# Mutating a minibinder against Halococcus replication factor A

The target is replication factor A from Halococcus, a single-stranded DNA-binding protein, or possibly one domain of it. The binding site spans strands and neighbouring loops, with aromatic, aliphatic and charged side chains.

Target sequence: MAGEAQTQNNAEIGGSSGSGGSGVDYPTGCAAINSTGRWLDMEVEVLELWDYSSVDAIGQGGLLGDSSGYIRFVTWASSDLDELKEGQSYALESVVTGEFDGNYTVKLNSETEITEISGPAAERDHLAADGDTAVALGTIDSADNWIDVKAEVDQLWEPSTDSIAQAGLLSSRSGSIKFVSWVTSDLPELEEGETYRLENVVTDEYEGRYSVKLTSETEIEQLNGVVAVTK

Starting 89-residue binder: MSEKEKEIKALKEILQFLKKILTTKKQLQYNVLMDALRDKIEEISDKELKEKLFRIIDKIKGKKPNSETAAKLIEEMIELVEEYLRENQ

Modelled complex:
């Protein structure tokens, strides 16, 4: 069973996409999830289902999305929930948030109510990455997490020390973050104005500001086109 | 089912998680399995085993998810659970 909610009042703060309400019980957007142990309601499309058949305790696992972004999920087999179908949208009542290494999830359990909903499919603009594991830059809020990101190199700065190969600013629609690439990492040079997928970067924090470090494990793929990363 | 039988079932499920994690190359899928694994470990009644498993998970935090280092730590957890199962049948 998921732990208790640790953030103050977050379960009562729903996502507001319209006239902004004073209300409670609004569905929470995928991008607004930033803490563990919260019980909340969502309206999502099942974007992907993954093969967890080798793990008897898991009913289903995969990726959920809405107009704000996406989030991974799992259901417990013991909860005996209705089967979710890829491409179908649902109102989920009483899901619980989880997290590992700064990467958030939602868990459906025996308290969760699932209602199939009709309407437009989840916004596909944030799905341009199609099963993309990249984390939205604006959601980075802790250090020492291994993540994937997609971003344009907005600026390159003069390295401040001999140990730095490159430093600068990465940007996307979801925000901006500093980056550092170390000489010892021996990575391909990023070019200002170009767009990349950077896999296996590590988050860092200094005086309340976050950054990402490219390491020798970082994989760099240059992208040709618009980066569609939601927050 | 007896308390011991429930414990053994939970430990066997934990082994399934650990083995799946070892073969999971995508970070999204790895991280959801790790989060779910912690929930499953919390169900273990043996406090010493539970603490040992959580300590290893703490060492995994901050490591590259599909790295050789993380894999060795996951294999250490597998060995602990398998040894416990052998001794407690």
């Amino acid at each position: 069973m998921a732990g208790e909610a640790q953030t103050q009042n977050n379960a009562e703060i729903g996502g507001s996409s319209g006239s902004g309400g004073s209300g409670v019980d609004y569905p929470t957007g995928c991008a607004a999830i930033n803490s563990t142990g919260r019980w909340l309601d969502m309206e999502v499309e099942v974007l992907e289902l993954w093969d967890y058949s080798s793990v008897d305790a898991i009913g289903q696992g995969g990726l959920l999305g809405d107009s704000s972004g996406y989030i991974r999920f799992v259901t417990w087999a013991s909860s005996d929930l209705d089967e979710l179908k890829e491409g179908q949208s649902y109102a989920l009542e009483s899901v619980v948030t989880g997290e590992f290494d700064g990467n958030y999830t939602v868990k459906l359990n025996s308290e969760t109510e699932i209602t199939e909903i009709s309407g437009p499919a989840a916004e596909r603009d944030h799905l341009a990455a199609d099963g993309d594991t990249a984390v939205a830059l604006g959601t980075i809020d802790s250090a020492d997490n291994w993540i994937d990101v997609k971003a344009e190199v907005d600026q390159l700065w003069e390295p401040s020390t001999d140990s730095i190969a490159q430093a600068g600013l990465l940007s996307s629609r979801s925000g901006s973050i500093k980056f550092v690439s170390w000489v010892t990492s021996d990575l391909p040079e990023l070019e200002e104005g170009e767009t990349y997928r950077l896999e296996n970067v590590v988050t860092d924090e200094y005086e309340g500001r976050y950054s990402v470090k490219l390491t020798s494990e970082t994989e760099i793929e240059q992208l040709n086109g618009v980066v569609a990363v939601t927050k | 089912m007896s308390e011991k039988e429930k414990e053994i079932k939970a430990l066997k499920e934990i082994l399934q998680f650990l083995k799946k994690i070892l073969t999971t190359k995508k970070q999204l899928q790895y991280n959801v399995l790790m989060d779910a694994l912690r929930d499953k470990i919390e169900e273990i009644s043996d406090k010493e085993l539970k603490e040992k498993l959580f300590r290893i998970i703490d060492k995994i935090k901050g490591k590259k998810p599909n790295s050789e280092t993380a894999a060795k730590l996951i294999e250490e957890m597998i060995e602990l659970v398998e040894e416990y199962l052998r001794e407690n049948q």

All structures and outcomes here come from prediction, not measurement. Each mutant is compared with the baseline, the best design so far.

## 1. M34A/P65A

What happens when binder M34 in helix 2 and P65 in a loop both become alanine?

Result: The mutant scores far below the baseline. M34 originally rests on target F100 and P65 on target W146, but the mutant cannot be placed reliably. Lost nonpolar contact or a looser loop might be responsible; neither mutation can be blamed individually.

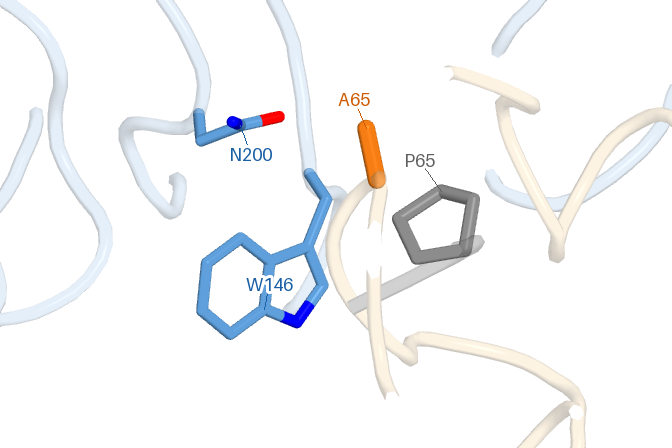
P65A laid onto the earlier pose near target W146 and N200, with the old side chain gray, the new one orange and target residues blue. Each close-up shows one of several predicted models, with close polar atoms joined by dashes; the discussion ignores those that don't recur across predictions.

## 2. Q16N

How does shortening this helix 1 amide affect the design?

Result: Q16N is predicted to bind more weakly. Glutamine lies against target V55 and D56, with hydrogen bonding to D56 that includes its backbone. Asparagine only grazes that loop, apparently too short to keep the bonds.

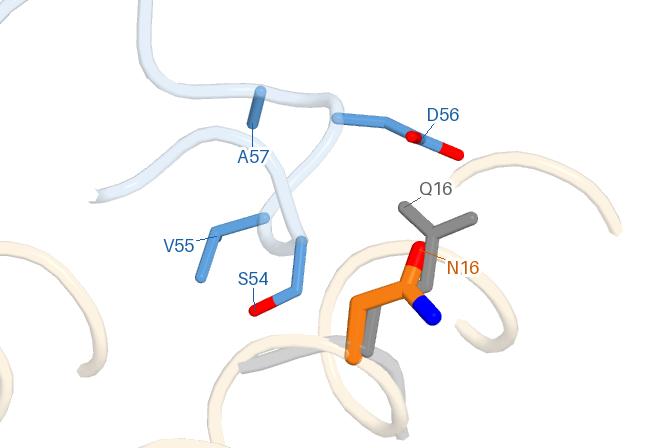
Q16N beside target S54, V55, D56 and A57.

## 3. N31Y

What does an aromatic ring do at this helix 2 position?

Result: Predicted affinity is higher, and N31Y joins the baseline. Tyrosine keeps asparagine's contacts with target F100 and N103 and also reaches R72. The larger, more hydrophobic side chain probably covers this patch better, although binder D35 loses its hydrogen bond to target T105.

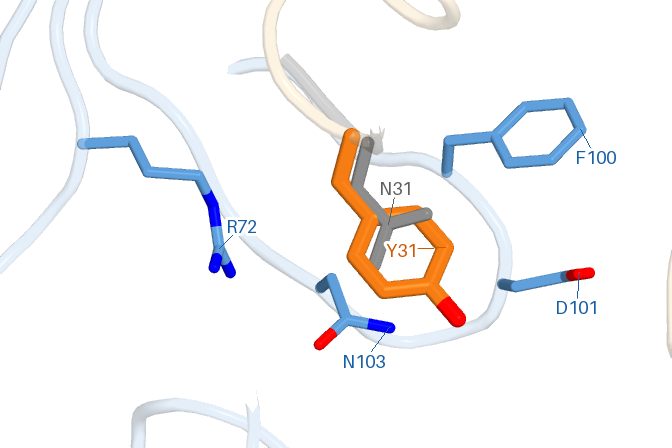
N31Y among target R72, F100, D101 and N103.

## 4. E43D

Does shortening this acid in helix 2 matter?

Result: E43D scores about level with the baseline. Neither side chain touches the target consistently, and the charge is preserved.

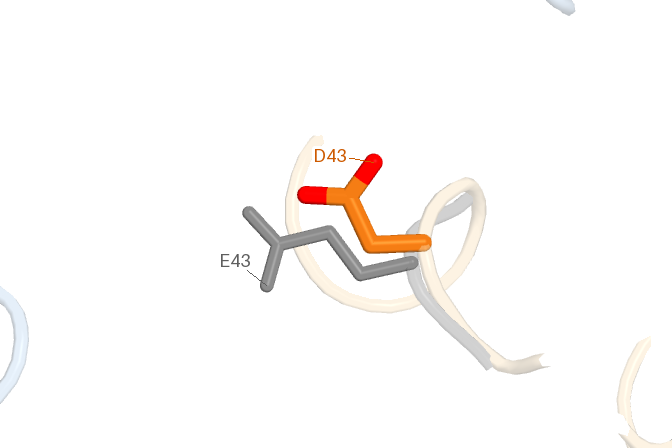
E43D, with no target residue near enough to draw.

## 5. K26D

What follows from reversing the charge in the loop before helix 2?

Result: K26D is predicted to bind more tightly and is carried forward. Neither residue makes a stable target contact here. Nearby, binder Q29 changes how it hydrogen-bonds to target Y52, and binder V32 loses contact with that ring. These shifts do not clearly explain the gain.

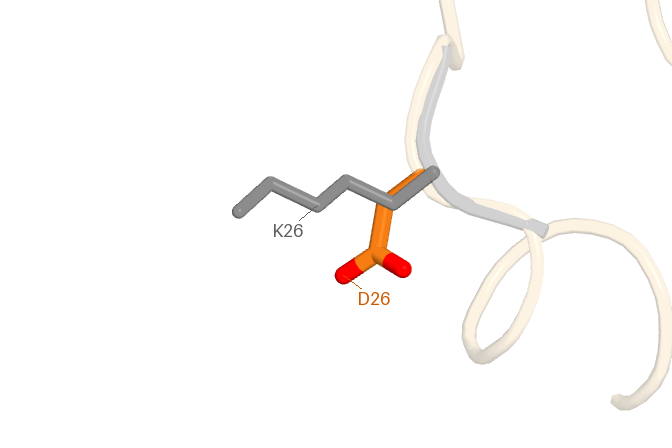
K26D, with no target residue within drawing range.

## 6. L28Q

How does a polar amide compare with this leucine in helix 2?

Result: Predicted affinity is essentially unchanged. Both residues sit against target W50 and R72, and glutamine adds a hydrogen bond to R72. Lost contacts, binder Y31 with target R72 and binder V32 with target T105, may offset it.

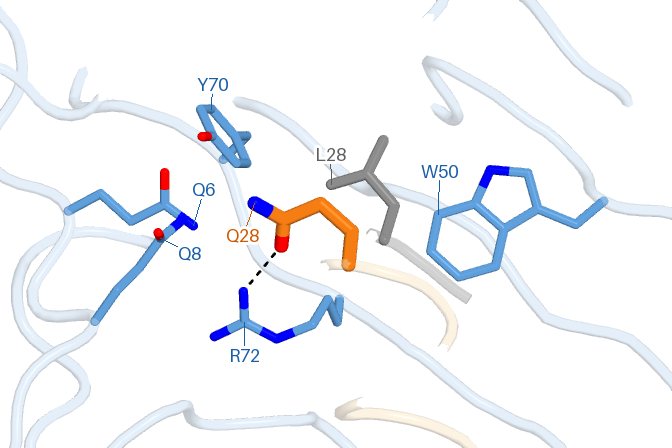
L28Q with target Q6, Q8, W50, Y70 and R72.

## 7. Y31L

What if binder position 31 becomes aliphatic?

Result: Y31L scores about the same as the baseline, which keeps tyrosine. Leucine meets the same target residues, R72, F100 and N103, suggesting that nonpolar bulk matters more than aromaticity.

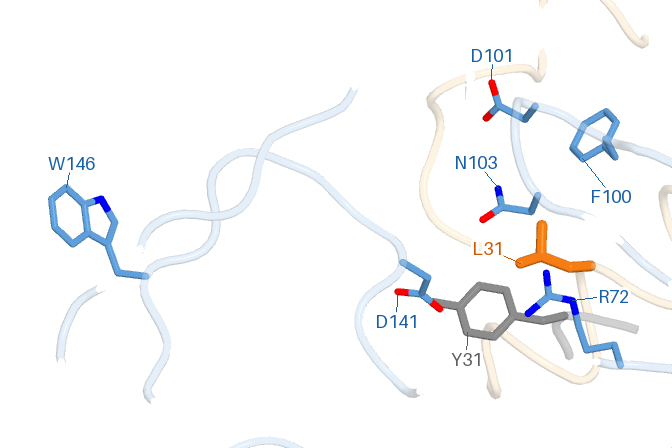
Y31L near target R72, F100, D101, N103, D141 and W146.

## 8. M34A

What does this helix 2 mutation do alone?

Result: Predicted affinity holds steady. Alanine still touches target F100, so methionine's length seems dispensable. This points to P65A, or the combination, as the problem in mutant 1, though the baseline has since changed.

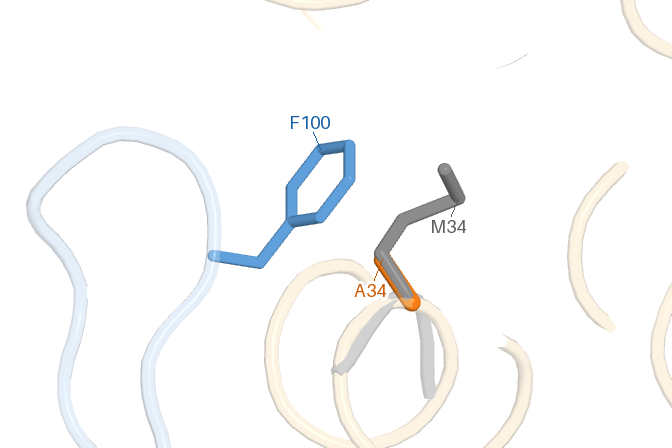
M34A next to target F100.

## 9. Q16F/Y30I

How does the binder fare with phenylalanine at 16 in helix 1 and isoleucine at 30 in helix 2?

Result: It is predicted to bind far more weakly. Phenylalanine still contacts target V55 and D56 but cannot make glutamine's hydrogen bonds, echoing Q16N. Position 30 has no lasting target contact before or after, yet Y30I could affect the binder's own packing, so the cause is not isolated.

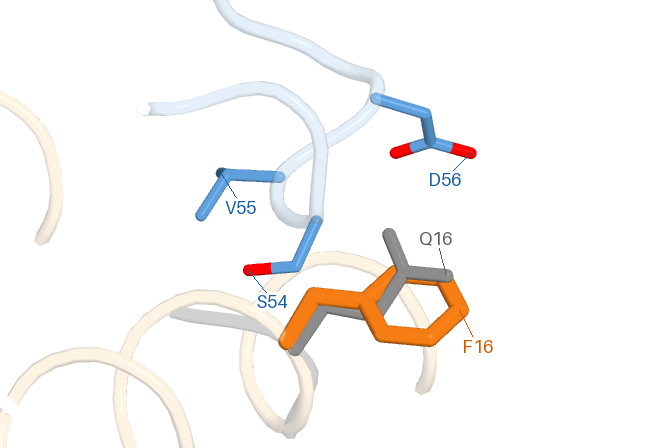
Q16F beside target S54, V55 and D56.

## 10. D39L

What comes of exchanging this helix 2 acid for leucine?

Result: The mutant scores on a par with the baseline. Aspartate touches target W76 and forms a salt bridge with target K107. Leucine packs against both, so nonpolar contact may compensate for the lost charge pair.

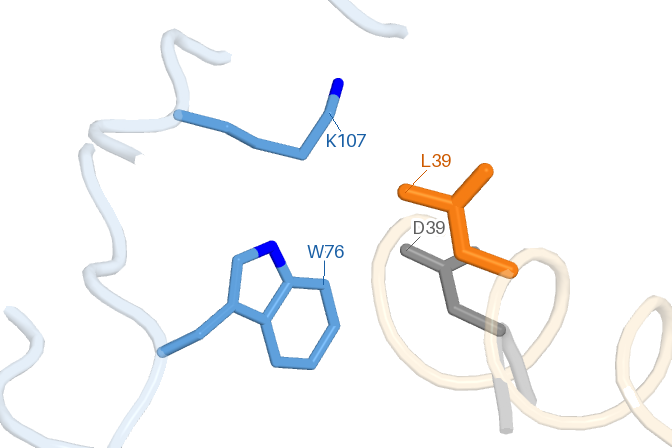
D39L with target W76 and K107.

## 11. D35M/R38Q

What happens when two charged residues in helix 2 turn neutral?

Result: The mutant scores above the baseline and replaces it. Methionine gives up aspartate's salt bridge to target K107 and hydrogen bond to the target E99 backbone, but lies across G98, E99, T105 and K107. Glutamine keeps arginine's bond to the E99 backbone and its contact with target F100. Broader packing without burying charges may help, but the credit belongs to the pair.

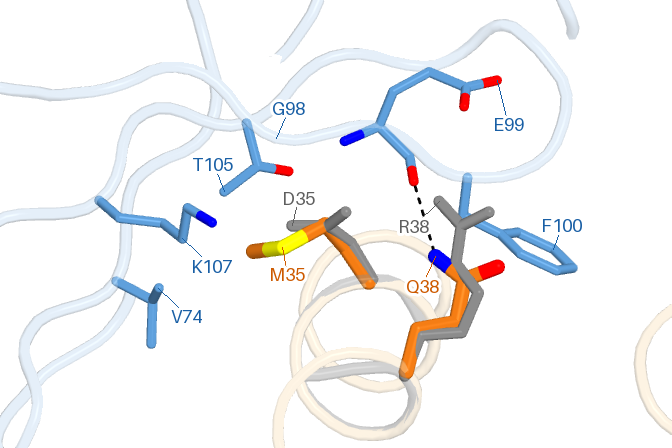
D35M/R38Q among target V74, G98, E99, F100, T105 and K107.

## 12. K20G

What is the effect of removing this helix 1 side chain?

Result: Predicted affinity is far lower. Lysine hydrogen-bonds to the target D51 backbone and lies along Y52 and V55. Glycine retains none of this and may also destabilize the helix. The binder shifts, its L28 leaves target L63, and its D26 loses a salt bridge to target R173 that is present in the current baseline.

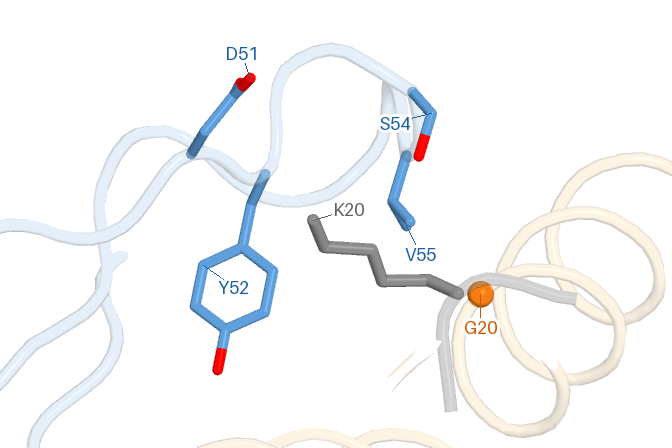
K20G near target D51, Y52, S54 and V55.

## 13. Y31F

Does the hydroxyl at binder position 31 matter?

Result: Y31F is predicted to bind about as tightly as the baseline. Phenylalanine preserves the contacts with target R72, F100 and N103, again suggesting that nonpolar bulk does the work.

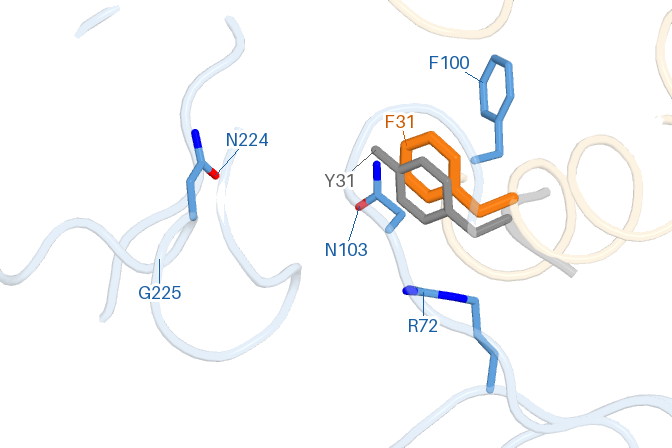
Y31F with target R72, F100, N103, N224 and G225.

## 14. F17Y

What does adding a hydroxyl to this helix 1 ring do?

Result: Predicted affinity stays much the same. Either ring nestles against target V55, A57 and I58. Some helix 2 contacts, including binder V32 with target W50, disappear without evident cost.

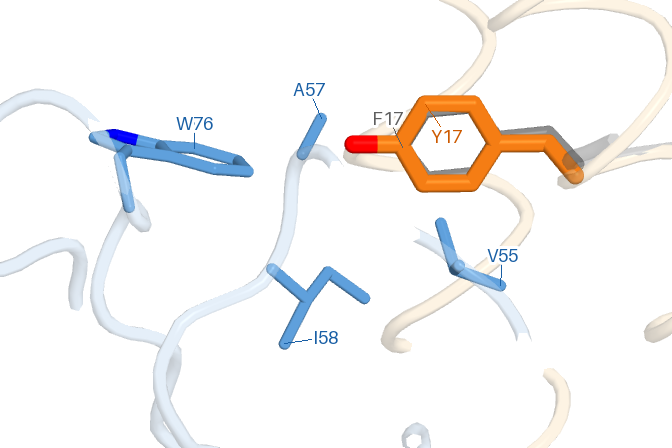
F17Y beside target V55, A57, I58 and W76.

## 15. K61A

How does trimming this loop lysine affect the design?

Result: K61A scores close to the baseline. Alanine still touches target F100 and D101, and binder I57 gains contact with F100. Lysine's charge and length appear unnecessary.

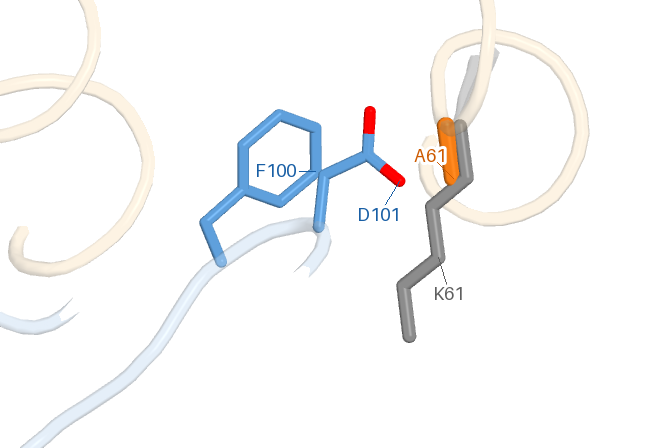
K61A next to target F100 and D101.

## What the target wants

The best design is mutant 11, carrying K26D/N31Y/D35M/R38Q, and it scores far above the starting binder.

Final sequence: MSEKEKEIKALKEILQFLKKILTTKDQLQYYVLMMALQDKIEEISDKELKEKLFRIIDKIKGKKPNSETAAKLIEEMIELVEEYLRENQ

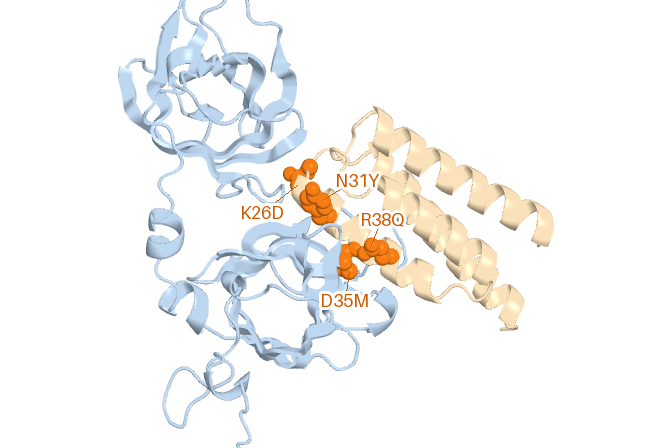
The final complex, with the target pale blue, the binder pale orange and side chains that differ from the start as orange spheres.

In helix 1, the predictions favor keeping Q16, which reaches target D56 with hydrogen bonds, and K20, which bonds to the target D51 backbone and packs along Y52 and V55. Between them, binder position 17 accepts either phenylalanine or tyrosine.

In helix 2, they favor tyrosine, phenylalanine or leucine at 31, against target R72, F100 and N103, and the neutral pair M35 and Q38 around target E99. Binder V32, never mutated, contacts target W50, Y52, R72 and V74. In the preceding loop, aspartate is preferred to lysine at 26, possibly because of target R173.

Binder positions 28, 34, 39, 43 and 61 tolerate the single mutations tried, and an extra hydrogen bond need not raise predicted affinity. The changes to avoid are Q16N, K20G and the pairs Q16F/Y30I and M34A/P65A.